Scientist: The target's only cysteine sits in a helix, flanked by acidic residues, right where the nanobody is modelled to land. The target is a HalOD1 output domain-containing protein from Natrinema.

Its sequence is: MKLDSVEFTTKVIECLADADDLEPTELNYNLQDYIDPDVLIKLGKMEKGTWKITFQVSDHQVTINQDEVIYIDGIKYSEGA

The starting nanobody is: EVQLVESGGGLVQAGDSLRLSCTASGRINSLRPRAWFRQAPGKEREFVSVINMRDGSTDYADSVRGRFSISADSAKNTVYLQMNSLKPEDTAVYYCAVAKAIFVTDLRREEKYAHWGQGTQVTVSS

With residues numbered sequentially along each chain, rather than by an antibody scheme, how do the two meet?

Colleague: All structures and binding effects here are computed, not measured. The binder's F103, in CDR3, lies against that cysteine, C15, and the target's K11, E14 and S78. Its CDR3 neighbours reach the target's helix, strand residue Y77 and loop residue E79. CDR1 and CDR2 face an acidic stretch of the target that includes E14, D18, D21 and E23. Each step alters the parent, meaning the best design so far.

Scientist: What happens with T105→S and K112→R, both in CDR3?

Colleague: The pair is predicted to weaken binding greatly. In the parent, T105 hydrogen-bonds to the target's E79 through both backbone and side chain, and K112 forms a salt bridge with it. Both swaps are conservative, yet the variant cannot be placed reliably on the target, and neither can be blamed alone.

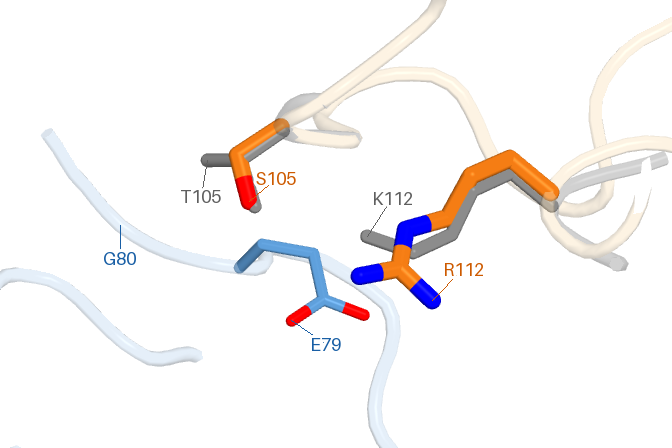
T105→S and K112→R beside target E79 and G80, with old side chains in gray, new ones in orange and target residues in blue. In every panel, a dashed line is a polar contact in that particular model; the text follows the consensus of the predictions, so the two can differ.

Scientist: And I28→T in CDR1, with A101→I in CDR3?

Colleague: They are predicted to strengthen binding greatly, and both pass into the new parent. I28 has no consistent partner, and T28 only grazes the target's E23. Position 101 rests against the target's Y77 before and after. Isoleucine plausibly covers that aromatic ring better than alanine, though this step doesn't separate the swaps.

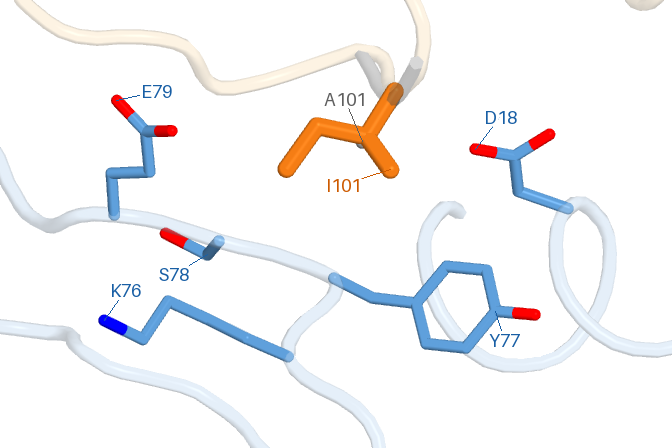
A101→I with target D18 and K76 through E79.

Scientist: What about R32→K in CDR1?

Colleague: It is predicted to be tolerated, with no real gain, so the parent keeps arginine. Lysine preserves the salt bridge to the target's D18, although the binder's N29 stops leaning on that residue. Either positive side chain seems to serve.

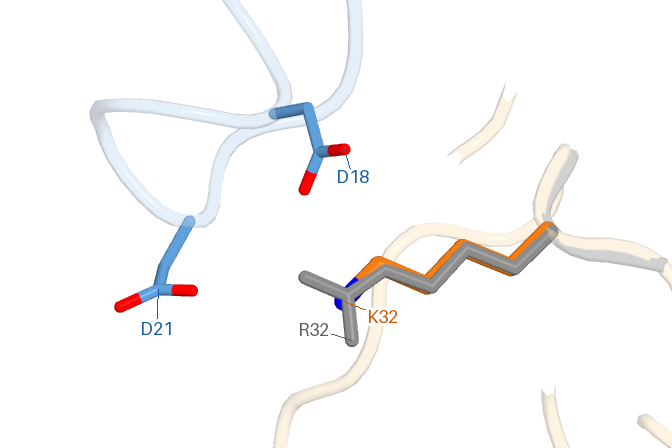
R32→K near target D18 and D21.

Scientist: How do F103→R and T105→S fare together in CDR3?

Colleague: They are predicted to be severely damaging. The parent's F103 nestles between the target's helix and strand and makes a backbone hydrogen bond with target E79, which T105 also grips. No dependable arrangement emerges for the variant. A charged group may suit the ring's niche poorly, but the serine could contribute too.

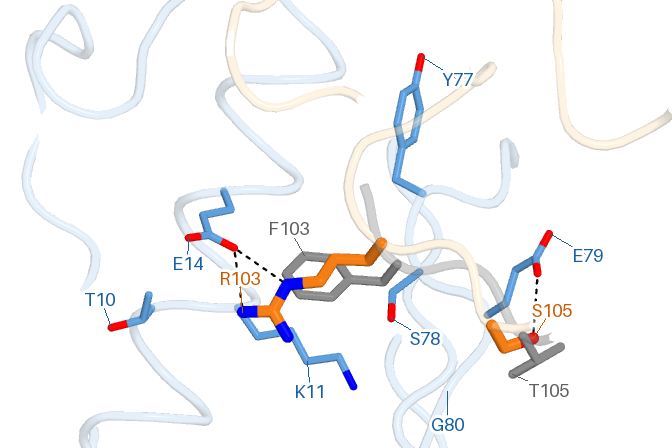
F103→R and T105→S among target residues including K11, E14, S78 and E79.

Scientist: What does R32→Y do in CDR1?

Colleague: It is predicted to weaken binding sharply. Tyrosine touches and hydrogen-bonds to the target's D18, but the salt bridge is gone. Elsewhere, the binder's I101 gains contact with target S78 and E79, while its T105 stops packing against E79. A neutral hydrogen bond appears to be a poor substitute for the charge pair.

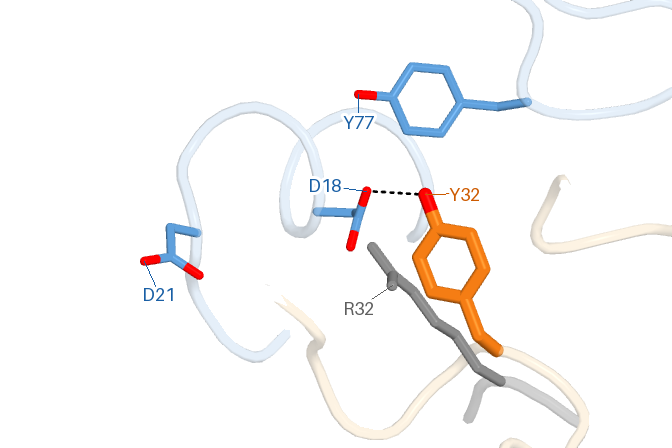
R32→Y with target D18, D21 and Y77.

Scientist: And R32→L at the same position?

Colleague: This swap is predicted to be highly damaging. Leucine only brushes the target's D18, and a new contact between binder I101 and target E79 doesn't compensate. Taken together, lysine, tyrosine and leucine suggest that what matters here is positive charge opposite the aspartate.

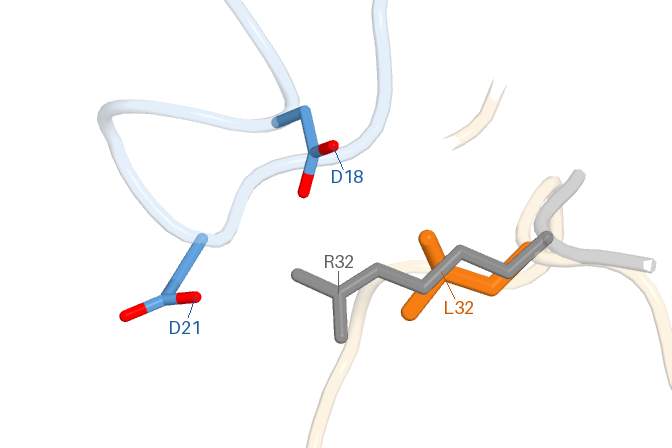
R32→L beside target D18 and D21.

Scientist: The next step combines R54→Y in CDR2 with I102→N in CDR3. What follows?

Colleague: Binding is predicted to weaken greatly. Y54 still lies against the target's E14, but lacks arginine's salt bridges to E7 and E14. N102 trades isoleucine's packing against E14 for a hydrogen bond to its backbone, keeps touching target D18, and bonds to it through its own backbone. Lost charge pairing or lost hydrophobic cover on the helix could each be responsible.

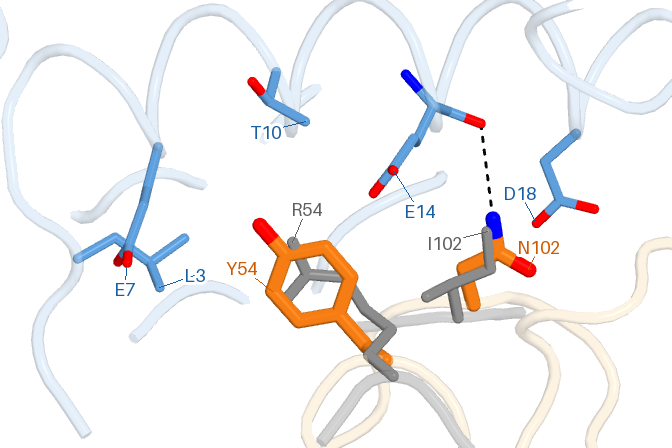
R54→Y and I102→N with target residues including E7, E14 and D18.

Scientist: What comes of I101→T in CDR3?

Colleague: It is predicted to be very damaging. Threonine still meets the target's Y77, and the binder even gains polar contacts, from R32 to target D18 and D21 and from I102 to D18. The contacts alone don't explain the loss. My inference is that Y77 favors a larger nonpolar partner, which would also fit the earlier step that replaces alanine.

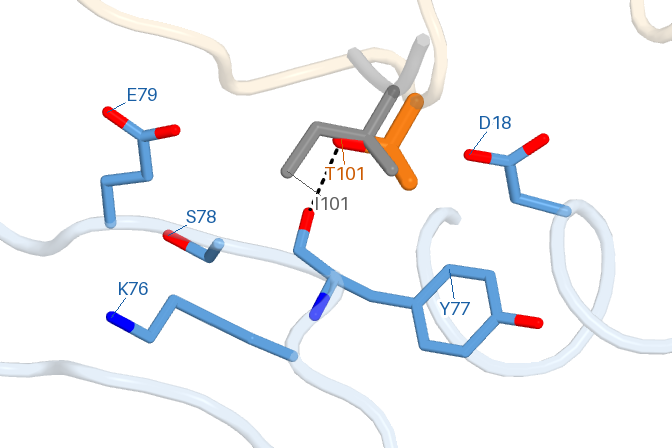
I101→T near target D18 and K76 through E79.

Scientist: How about V104→Y, further along CDR3?

Colleague: That is predicted to weaken binding substantially. Valine and tyrosine both sit against the target's E79, so the contacts offer no clear cause. The much larger ring may be hard to accommodate there.

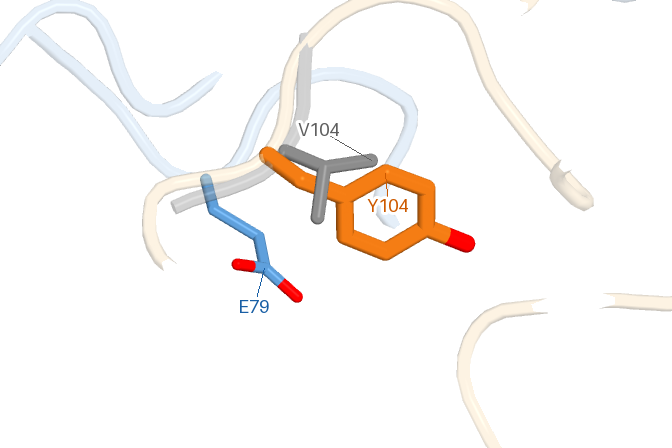
V104→Y next to target E79.

Scientist: And F103→E in CDR3?

Colleague: The swap is predicted to be severely damaging. The parent's ring touches target K11, E14, C15 and S78, whereas the variant has no trustworthy modelled complex. Glutamate removes a broad nonpolar surface and would bring negative charge close to the target's E14, both plausible costs.

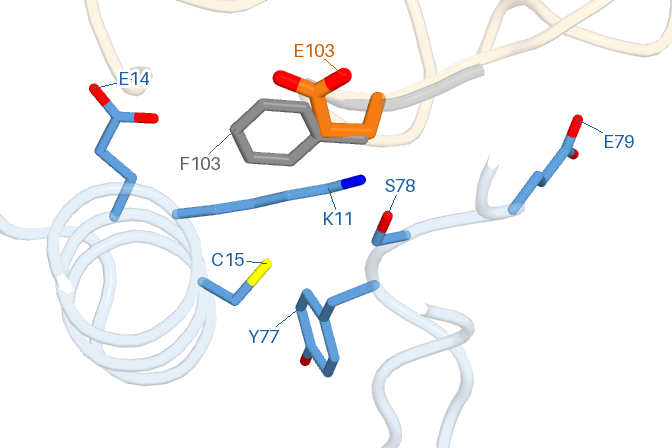
F103→E amid target K11, E14, C15 and Y77 through E79.

Scientist: What if CDR3 carries both I101→V and F103→G?

Colleague: Together they are predicted to weaken binding greatly. Valine shortens the side chain facing the target's Y77, and glycine removes the ring over its C15 while making the loop more flexible. The binder's placement becomes too uncertain to read new contacts. Lost packing is a likely reason, with each swap's share unknown.

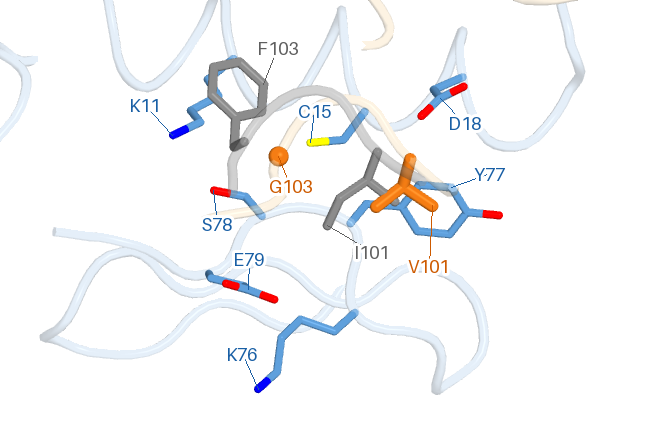
I101→V and F103→G with target residues including K11, C15 and Y77.

Scientist: And I101→T with F103→I, at those same positions?

Colleague: This pair is predicted to be strongly damaging. T101 touches target K76 and Y77. I103 keeps target K11, S78 and the backbone bond to E79, but no longer reaches E14 or C15. The binder's I102 picks up C15 and a backbone bond with Y77, while its R27 and S30 lose hydrogen bonds to target D21 and E23. Isoleucine may fill the ring's space incompletely, but I101→T is very costly by itself, so I103 can't be judged separately.

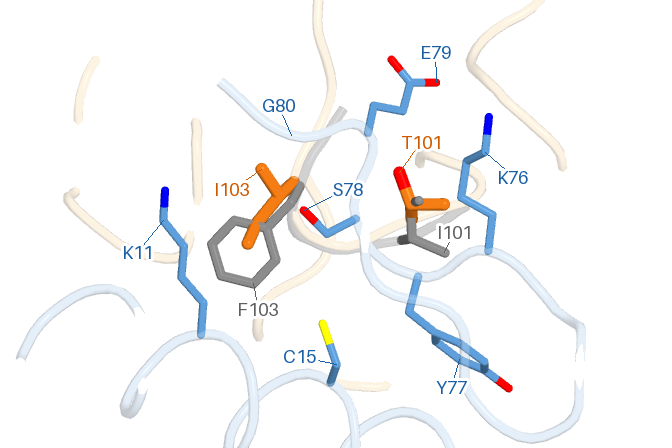
I101→T and F103→I beside target K11, C15 and K76 through G80.

Scientist: What is the effect of R54→W in CDR2?

Colleague: Binding is predicted to weaken drastically. The parent's arginine pairs with the target's E7 and E14, and with tryptophan no convincing bound arrangement appears. A rigid, neutral ring cannot make those salt bridges and may be too bulky beside the helix.

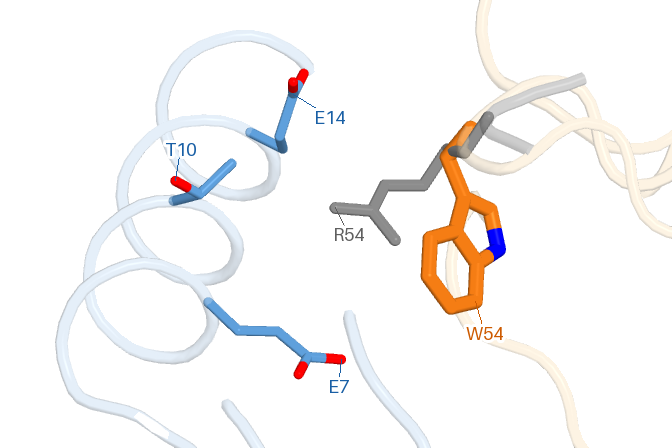
R54→W near target E7, T10 and E14.

Scientist: How does R27→Y in CDR1 turn out?

Colleague: It is predicted to leave binding about the same, and the parent stands. Arginine hydrogen-bonds to the backbone of target D21 and forms a salt bridge with E26. Tyrosine instead lies against target D21 and L22, hydrogen-bonding to the L22 backbone and to E23. One set of contacts with this loop apparently balances the other.

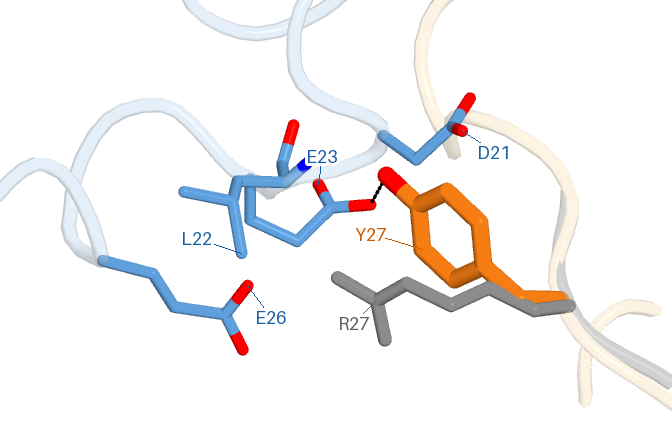
R27→Y with target D21, L22, E23 and E26.

Scientist: What about F103→D in CDR3?

Colleague: Aspartate is predicted to be highly damaging. Where phenylalanine spans the target's helix and strand, this variant yields no reliable fit. Like glutamate, aspartate probably suffers from offering an acid where the site takes a nonpolar ring, and its reach is shorter still.

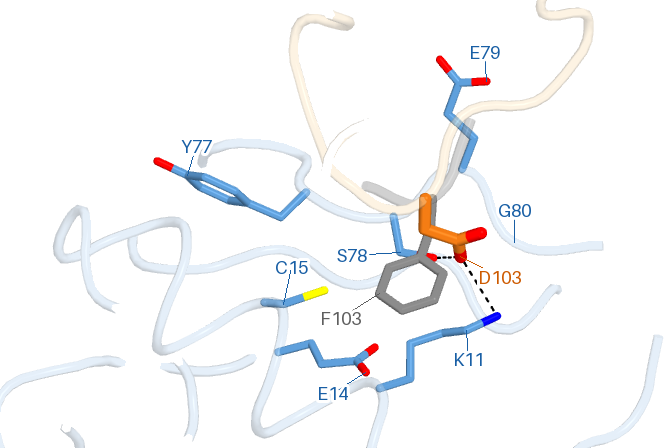
F103→D among target K11, E14, C15 and Y77 through G80.

Scientist: And R54→E in CDR2?

Colleague: It is predicted to weaken binding. Glutamate still touches the target's E14, but like charges now sit close together and the salt bridges are gone. The loss is smaller than with tryptophan, so charge is unlikely to be the whole explanation. A slender, flexible side chain may matter as well.

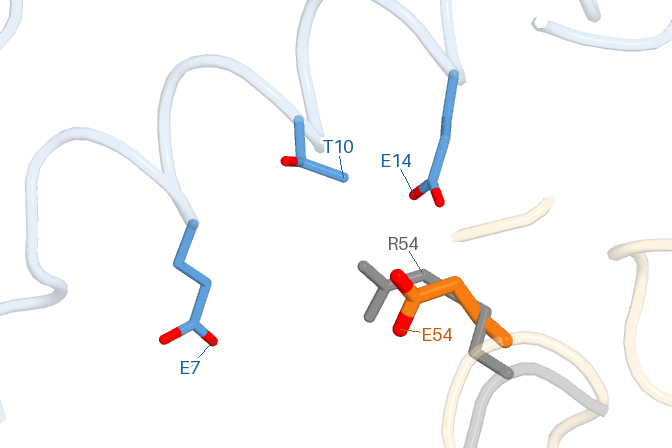
R54→E beside target E7, T10 and E14.

Scientist: What happens with L31→R in CDR1?

Colleague: The swap is predicted to be advantageous, and this design becomes the parent. Leucine simply rests on the target's E14. Arginine forms salt bridges with target E14 and E23 and lies along E23 and P24, so it probably suits this acidic patch better. Nearby, the binder's N29 and R32 add contacts with target D18, while its R27, N29 and S30 give up hydrogen bonds to the target's D21 to E23 loop.

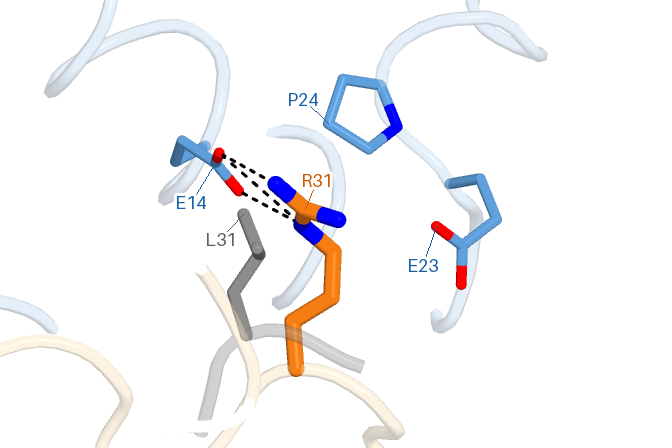
L31→R with target E14, E23 and P24.

Scientist: How does T28→H in CDR1 compare?

Colleague: Predicted binding hardly changes, so threonine stays. Both side chains only skim the target's D21, which suggests that this position contributes little directly.

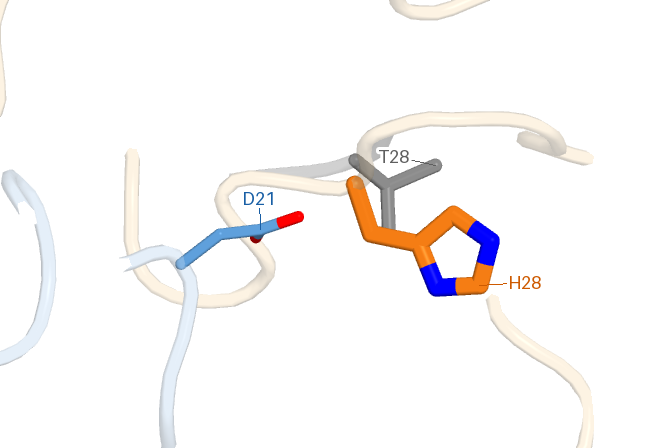
T28→H near target D21.

Scientist: And M53→L in CDR2, with V104→S in CDR3?

Colleague: They are predicted to be tolerated, but bring no clear gain and aren't carried forward. Neither residue at 53 keeps a consistent hold on the target. Serine hydrogen-bonds to target E79, which valine only grazes in this parent, while the binder's I102 loses its contact with target E14 and its backbone bond with Y77. Those changes may offset each other.

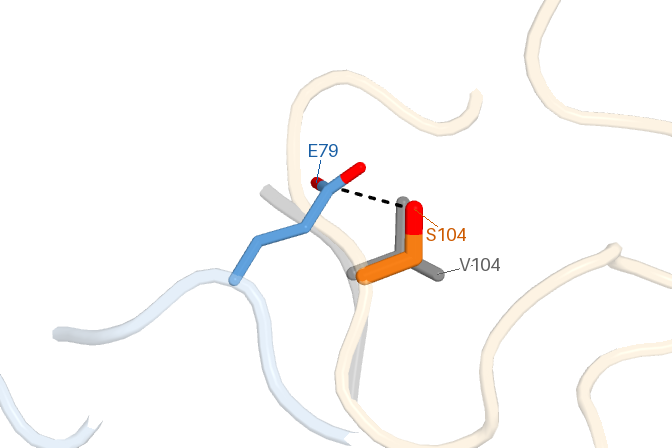
V104→S beside target E79.

Scientist: Which design comes out best overall?

Colleague: The one carrying I28→T, L31→R and A101→I, which is predicted to bind far more strongly than the start and has a confidently modelled interface.

Its sequence is: EVQLVESGGGLVQAGDSLRLSCTASGRTNSRRPRAWFRQAPGKEREFVSVINMRDGSTDYADSVRGRFSISADSAKNTVYLQMNSLKPEDTAVYYCAVAKIIFVTDLRREEKYAHWGQGTQVTVSS

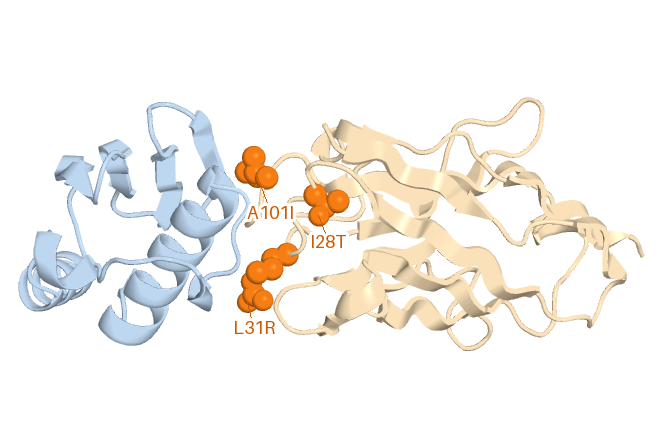
The whole final complex, with the target in pale blue, the binder in pale orange and side chains that differ from the start as orange spheres.

Scientist: So what does this target want from a binder?

Colleague: The predictions favor a hydrophobic run in CDR3, with positive charge beside it in CDR1. The binder's I101 covers the target's strand around Y77, while I102 and F103 reach the helix around C15 and make backbone hydrogen bonds to Y77, with F103 also bonding to E79. In CDR1, they favor arginine at 31, between target E14 and E23, and arginine or lysine at 32, opposite target D18. Arginine is also the best residue tried at 54, although in the final model it only rests against target E14. The binder's T105 and K112 hold target E79 and are best kept, though neither is tested alone.

There appears to be more freedom at binder positions 27, 28 and 53, and room for a small side chain at 104. The predictions argue against neutral replacements at 32, threonine at 101, an acid or bulky ring at 54, tyrosine at 104, and giving up the phenylalanine at 103, particularly for an acidic residue.